The target is a DUF1902 domain-containing protein from Caulobacteraceae.

Target sequence: MARTFYVKAIWAPEAEVWCSESDIPGLVLQSETLEEFEDLIRHFAPDLLASNLNIHEAVTIRFDASRQLDVAAA

Starting nanobody, numbered sequentially along the chain: QVQLQESGGGLVQAGGSLRLSCAASERLDSRYAVGWFRQGPGKEREFAAAIVFIFDRTYYADSVKGRFTISRDNDKNTVYLQMNSLKPDDTAVYYCAAVRRAGALSDFSPSDFDYWGQGTQVTVSS

The two are predicted to dock like this:
């Protein structure tokens, strides 16, 4: 049974980047686009899972993104 | 080029407290992370604490959790390390380091950080 982890990309308006929140220890990411964000997850998560949690098999990552929009009145 | 200057080190008895400051030569925008590293006599430089400016998220080495607190004052371009319940094993040169992230910080390794201060000595006597 594959372990499931989560990664959430939260938009930081002042910095104009997506920031990570995750249950993978050490996975601290910033990127300008969600496409880049996913690439960073795929690049860094395997090494962190191995080094920090001793996990050397494939895992499932639930990936969410959230952003707040302010919409002007008509 | 960001320049960092540590201050606030000194001699303190075990159980005491010190507050270190890391002043930056220019404003660090919200993409920065700042960390404190320390190097004891005959030891390698090790991670102590870091703050990622996005949402002021903080991270600590297990050896200092509950005793050290990292914080910042954006108006003063300064990051602080409050060190409480100091032990002789905390004796080290403490370095402030910064990086403007465009990707990831893994494990808060010294190689993740681009800018370094000159260090401030903390000595905890028994």
């Amino acid at each position: 049974m594959a372990r499931t982890f989560y990664v959430k990309a939260i938009w930081a308006p002042e910095a104009e980047v997506w920031c990570s929140e995750s249950d993978i220890p050490g996975l601290v990411l910033q990127s300008e686009t969600l496409e880049e964000f996913e690439d960073l997850i795929r690049h860094f998560a395997p090494d962190l899972l191995a080094s920090n949690l001793n996990i050397h098999e494939a895992v499932t990552i639930r990936f969410d993104a959230s952003r707040q929009l302010d919409v002007a009145a008509a | 080029q960001v320049q960092l200057q540590e201050s606030g080190g000194g001699l303190v008895q075990a159980g005491g407290s010190l507050r270190l400051s890391c002043a930056a030569s220019e404003r660090l925008d919200s993409r920065y992370a700042v960390g404190w590293f320390r190097q004891g006599p005959g030891k390698e430089r090790e991670f102590a604490a870091a703050i990622v400016f996005i949402f002021d998220r903080t991270y600590y080495a297990d050896s200092v959790k509950g005793r050290f607190t990292i914080s910042r004052d954006n108006d003063k371009n300064t990051v602080y390390l409050q060190m409480n319940s100091l032990k002789p094993d905390d004796t080290a040169v403490y370095y402030c380091a910064a990086v403007r992230r465009a990707g990831a910080l893994s494990d808060f390794s010294p190689s993740d950080f681009d800018y370094w201060g000159q260090g401030t000595q903390v000595t905890v006597s028994s």

All structures and binding effects described here came from computation rather than measurement.

The first step changed R31Y in the binder's CDR1. Judged against the template (the best design so far, here the starting nanobody), it was predicted to diminish binding. An aromatic ring replaced a flexible positive side chain, but neither design could be placed reliably on the target, so no contact explained the loss.

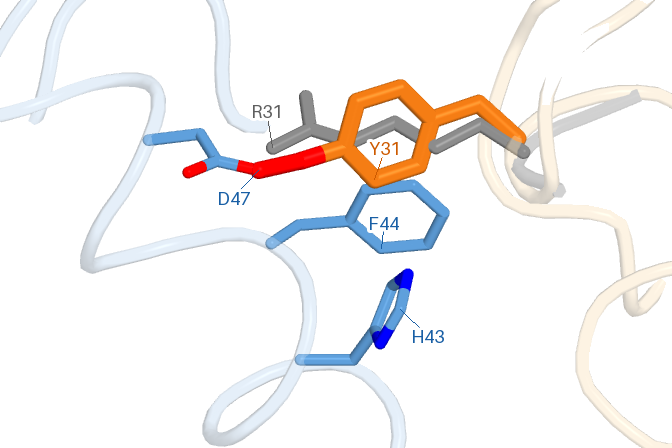
R31Y near target H43, F44 and D47, with the old binder laid onto the new pose, the old side chain gray, the new one orange and target residues blue. The close-ups each come from a single predicted structure, whose polar contacts are dashed; some don't hold up in repeat predictions, and the text doesn't count them.

The modeled complex suggested that F55I, in CDR2, loosened binding relative to the template. Isoleucine kept the position hydrophobic but gave up the flat ring. The pose remained uncertain.

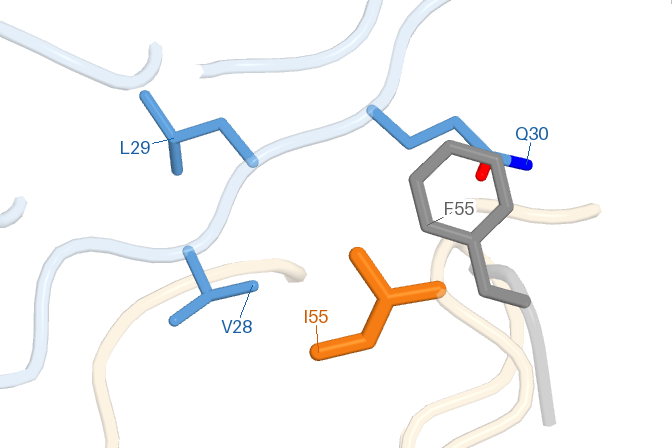
F55I near target V28, L29 and Q30, with the old binder overlaid on the new pose.

The complex bearing R31D was likely looser than the template's. This reversed the charge in CDR1, though no trustworthy pose linked that to a target residue.

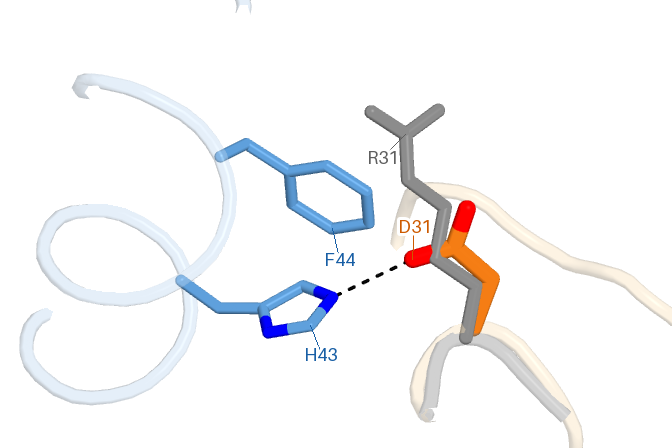
R31D near target H43 and F44, with the old binder overlaid on the new pose.

Together, S30F in CDR1 and A104I in CDR3 were predicted to weaken binding. Both added hydrophobic bulk, and their effects could not be separated or traced to contacts.

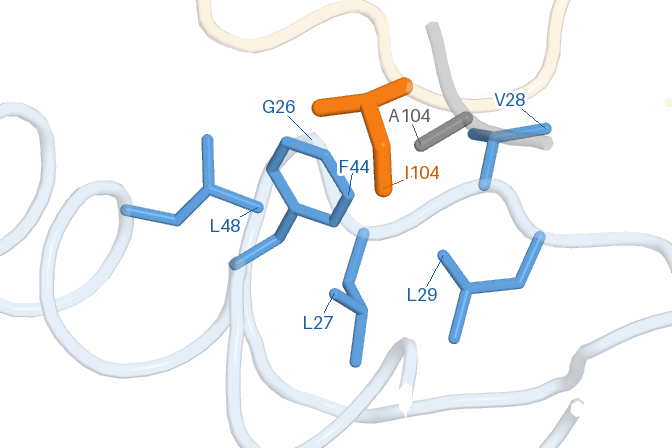
A104I near target G26, L27, V28, L29, F44 and L48.

Modeling suggested that R31Q loosened binding, again with the pose unresolved. Glutamine is long and polar but uncharged. With aromatic, acidic and neutral polar replacements all faring worse, arginine's charge or reach plausibly mattered here.

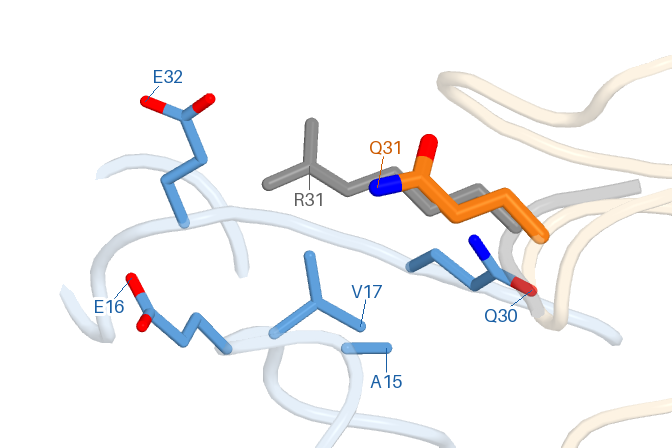
R31Q near target A15, E16, V17, Q30 and E32.

With I54V and Y59R, both in CDR2, the complex was likely looser than the template's. One shortened a hydrophobic side chain and the other traded a ring for a charge. The model could not tell which was responsible.

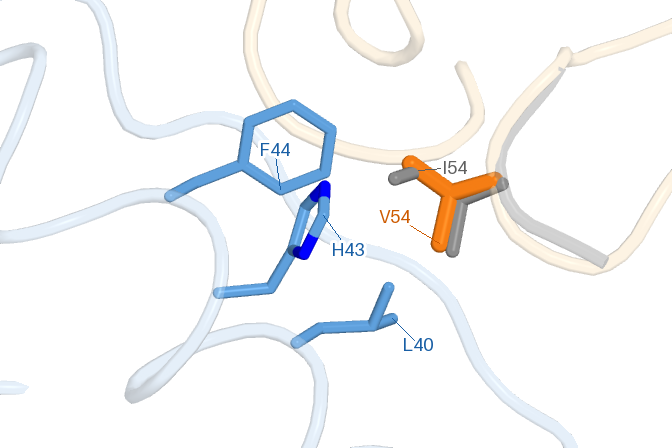
I54V near target L40, H43 and F44, with the old binder overlaid on the new pose.

Against the template, G103M in CDR3 left predicted binding about the same. Contacts could now be read, but methionine only grazed target Q30, E36 and L40, perhaps too lightly to help. The change was not kept.

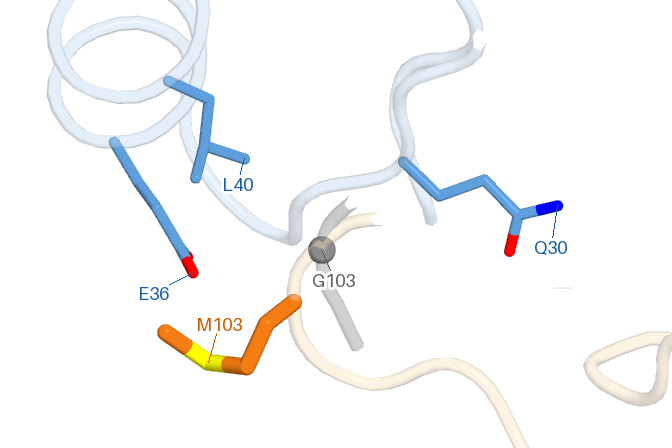
G103M near target Q30, E36 and L40.

The model suggested that G103L also made little difference to binding. The binder's L103 formed a backbone-to-backbone hydrogen bond with target Q30, a bond that needs no particular side chain.

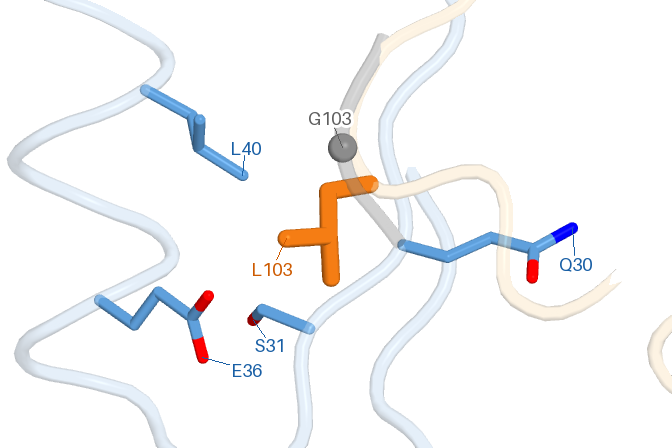
G103L near target Q30, S31, E36 and L40.

The complex bearing G103A was likely about as tight as the template's, and its pose was uncertain. Small and large hydrophobic side chains alike seemed to offer no advantage, so glycine stayed.

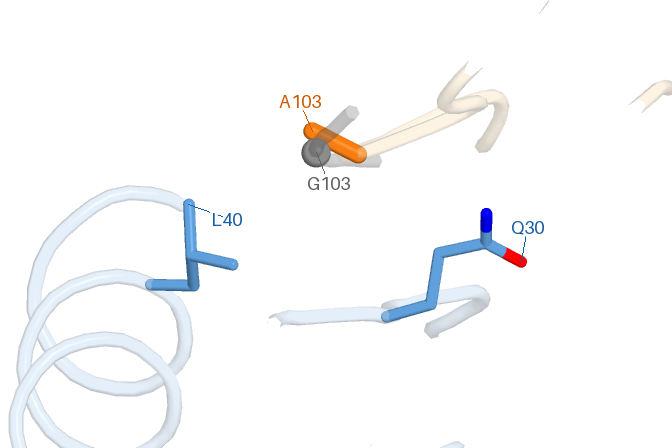
G103A near target Q30 and L40.

Pairing R31Q with S106D in CDR3 diminished predicted binding and gave no dependable pose. R31Q had already fared worse alone, so this step said little about the aspartate.

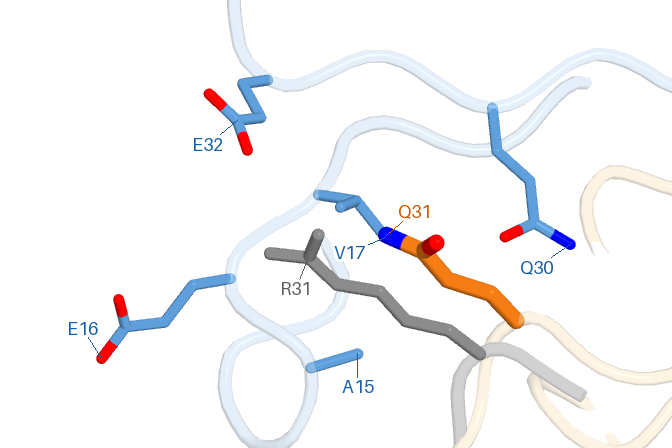
R31Q, made together with S106D, near target A15, E16, V17, Q30 and E32.

Modeling suggested that L105I with S106F, neighbors in CDR3, left binding essentially unchanged. With no reliable contacts, two neutral changes could not be told from two that canceled. Neither was kept.

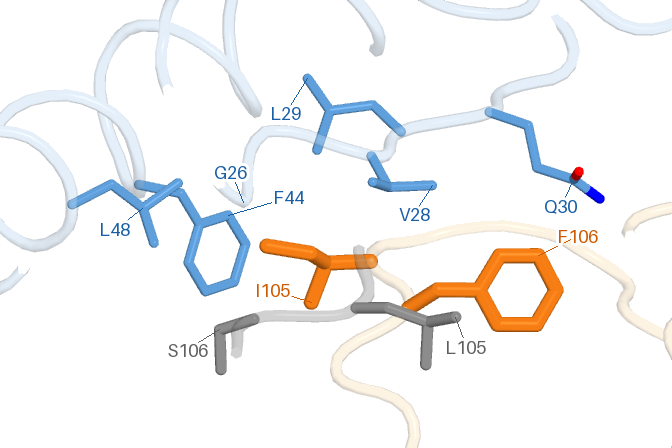
L105I and S106F near target G26, V28, L29, Q30, F44 and L48.

With F108V in CDR3, the complex was likely looser than the template's. Valine offers much less packing surface than phenylalanine, a possible cause that the unsettled pose could not confirm.

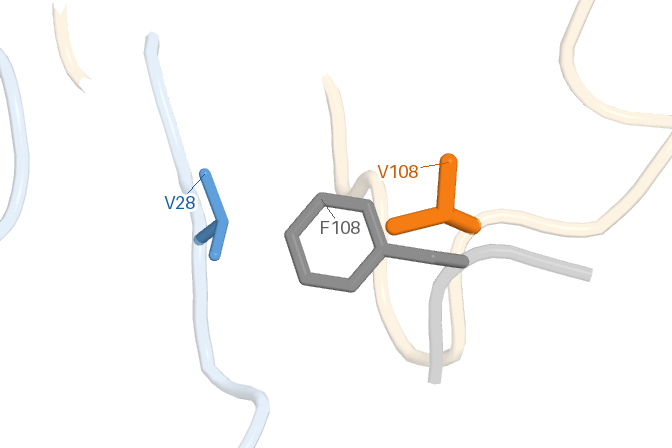
F108V near target V28.

F55S in CDR2 probably diminished predicted binding, though this outcome was less certain. Contacts gave no explanation, but like F55I it removed the ring, hinting that an aromatic residue suited the position.

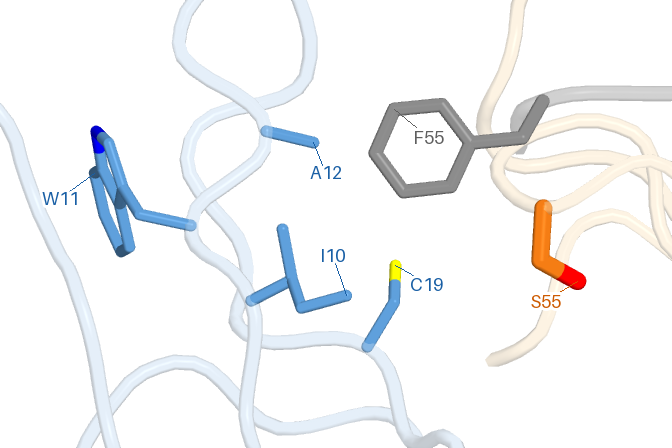
F55S near target I10, W11, A12 and C19.

The model suggested that A104L in CDR3 loosened binding. The pose was unclear, but this echoed the earlier pair containing A104I, so the position may have had little room for a larger side chain.

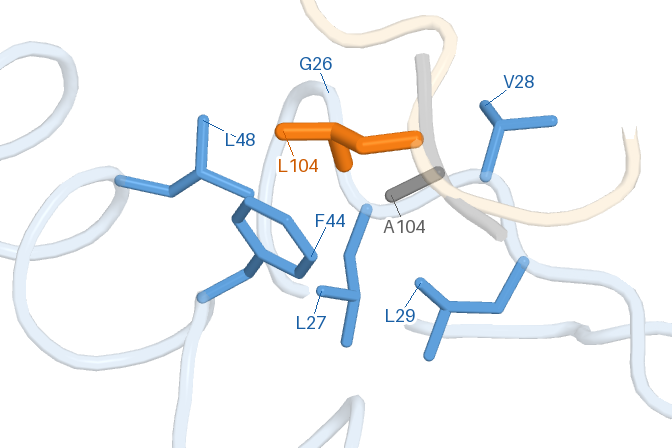
A104L near target G26, L27, V28, L29, F44 and L48.

The complex bearing R57Q, in CDR2, was likely looser than the template's. The change removed a positive charge from a binder facing an acidic target, although no dependable contacts tested that explanation.

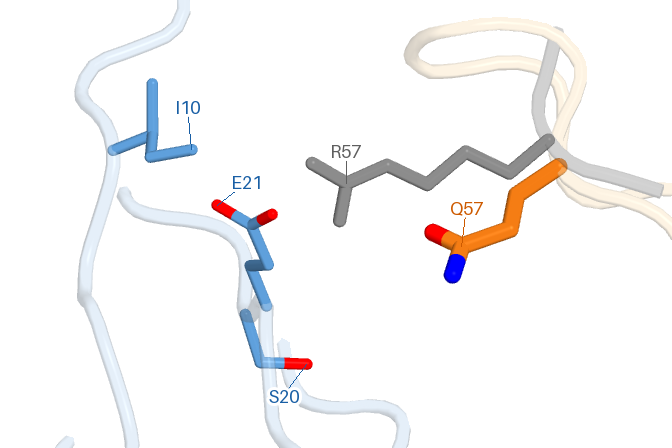
R57Q near target I10, S20 and E21.

Judged against the template, R101Y with S106D, both in CDR3, greatly improved predicted binding. Where the template had lacked a reliable pose, the binder's Y101 now lay against Q30 on a target strand and hydrogen-bonded to it through both backbone and side chain. Tyrosine suits such a partner because it combines a flat packing surface with a polar hydroxyl. The binder's D106 rested against F44 on a target helix. Neither change had been tried alone, so the gain belonged to the pair, and both entered the new template.

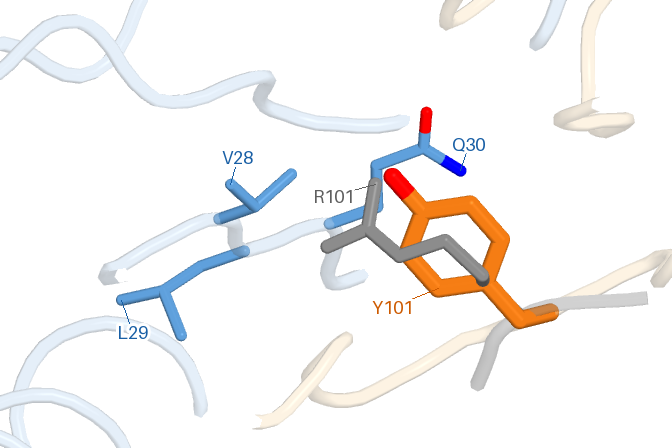
R101Y, made together with S106D, near target V28, L29 and Q30.

The modeled complex suggested that A102L, in CDR3, tightened binding over this new template. Alanine had only brushed target Q30, whereas leucine packed against S31 and E32. Even polar residues have carbon atoms to pack against, and the longer side chain probably helped by reaching them. Elsewhere, the binder's F55 exchanged its contact with target C19 for one with A12. A102L was carried forward.

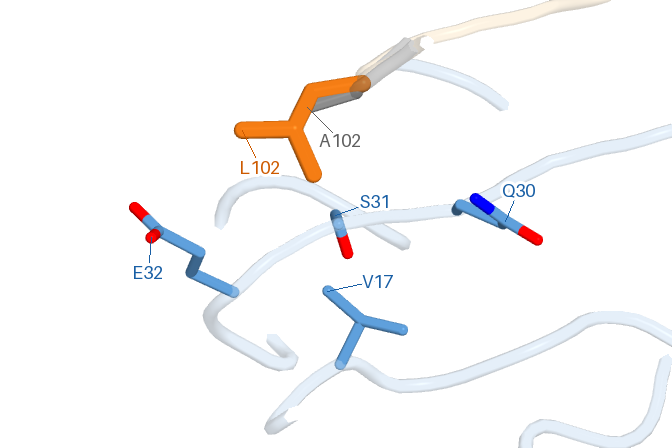
A102L near target V17, Q30, S31 and E32.

The complex bearing D106A was likely tighter than the template's. Aspartate had touched target F44, while alanine packed against both F44 and L48. A carboxylate is costly to strip of water beside nonpolar residues, so a small methyl group probably suited this helical face better. The binder's neighboring D107 stopped packing against target G26, but the change was a net gain and was kept.

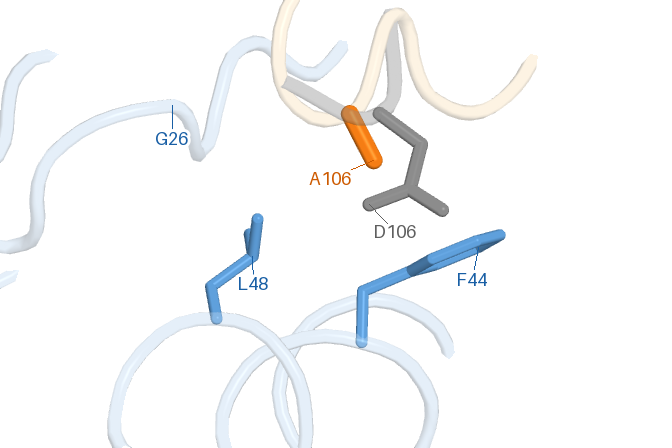
D106A near target G26, F44 and L48.

That design was the best overall. It differed from the start by R101Y, A102L and S106A, was predicted to bind far better, and had a confidently modeled interface.

Final nanobody: QVQLQESGGGLVQAGGSLRLSCAASERLDSRYAVGWFRQGPGKEREFAAAIVFIFDRTYYADSVKGRFTISRDNDKNTVYLQMNSLKPDDTAVYYCAAVRYLGALADFSPSDFDYWGQGTQVTVSS

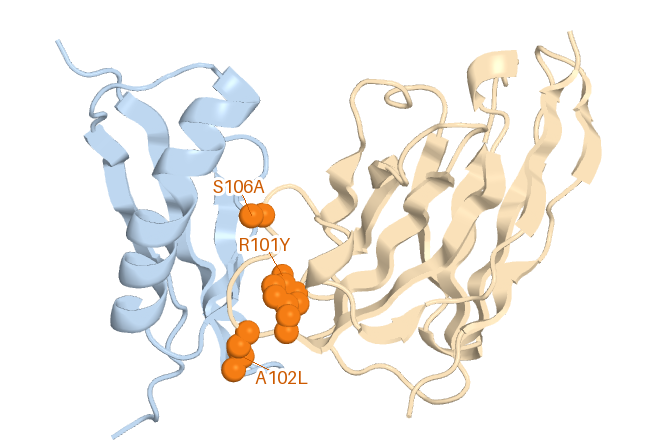
The final complex, with the target pale blue, the binder pale orange and the side chains that differ from the start as orange spheres.

The predictions favored a binder whose CDR3 ran alongside the target's backbone, with G103, L105 and D107 making backbone-to-backbone hydrogen bonds to target Q30, V28 and G26, respectively. Such bonds need no added side chain, which may be why enlarging binder position 103 gained nothing. Beside that stretch, the favored residues were a tyrosine at 101, packing and hydrogen-bonding with target Q30, and a leucine at 102, reaching target S31 and E32.

Against the target's helix, the models favored small nonpolar side chains, with binder A104 on F44 and A106 on F44 and L48. The binder's D107 also packed against L48 and hydrogen-bonded to N52. Larger hydrophobic residues served elsewhere: binder Y59, L105 and F108 covered target V28, F55 lay against I10, and I54 contacted A12, A15, C19 and Q30.

The target's acidic residues were met by arginines. Binder R31 formed a salt bridge with E32, packed on V17 and hydrogen-bonded to the backbone of A15, while R57 formed a salt bridge with E21 and hydrogen-bonded to the backbone of S20. These final contacts offered a plausible reason for the earlier losses at both positions, though those steps had no reliable poses of their own.

On the binder, the predictions argued against replacing either of these arginines, removing the rings at 55 and 108, adding bulk at 104, or leaving a negative charge at 106 beside the target's F44 and L48.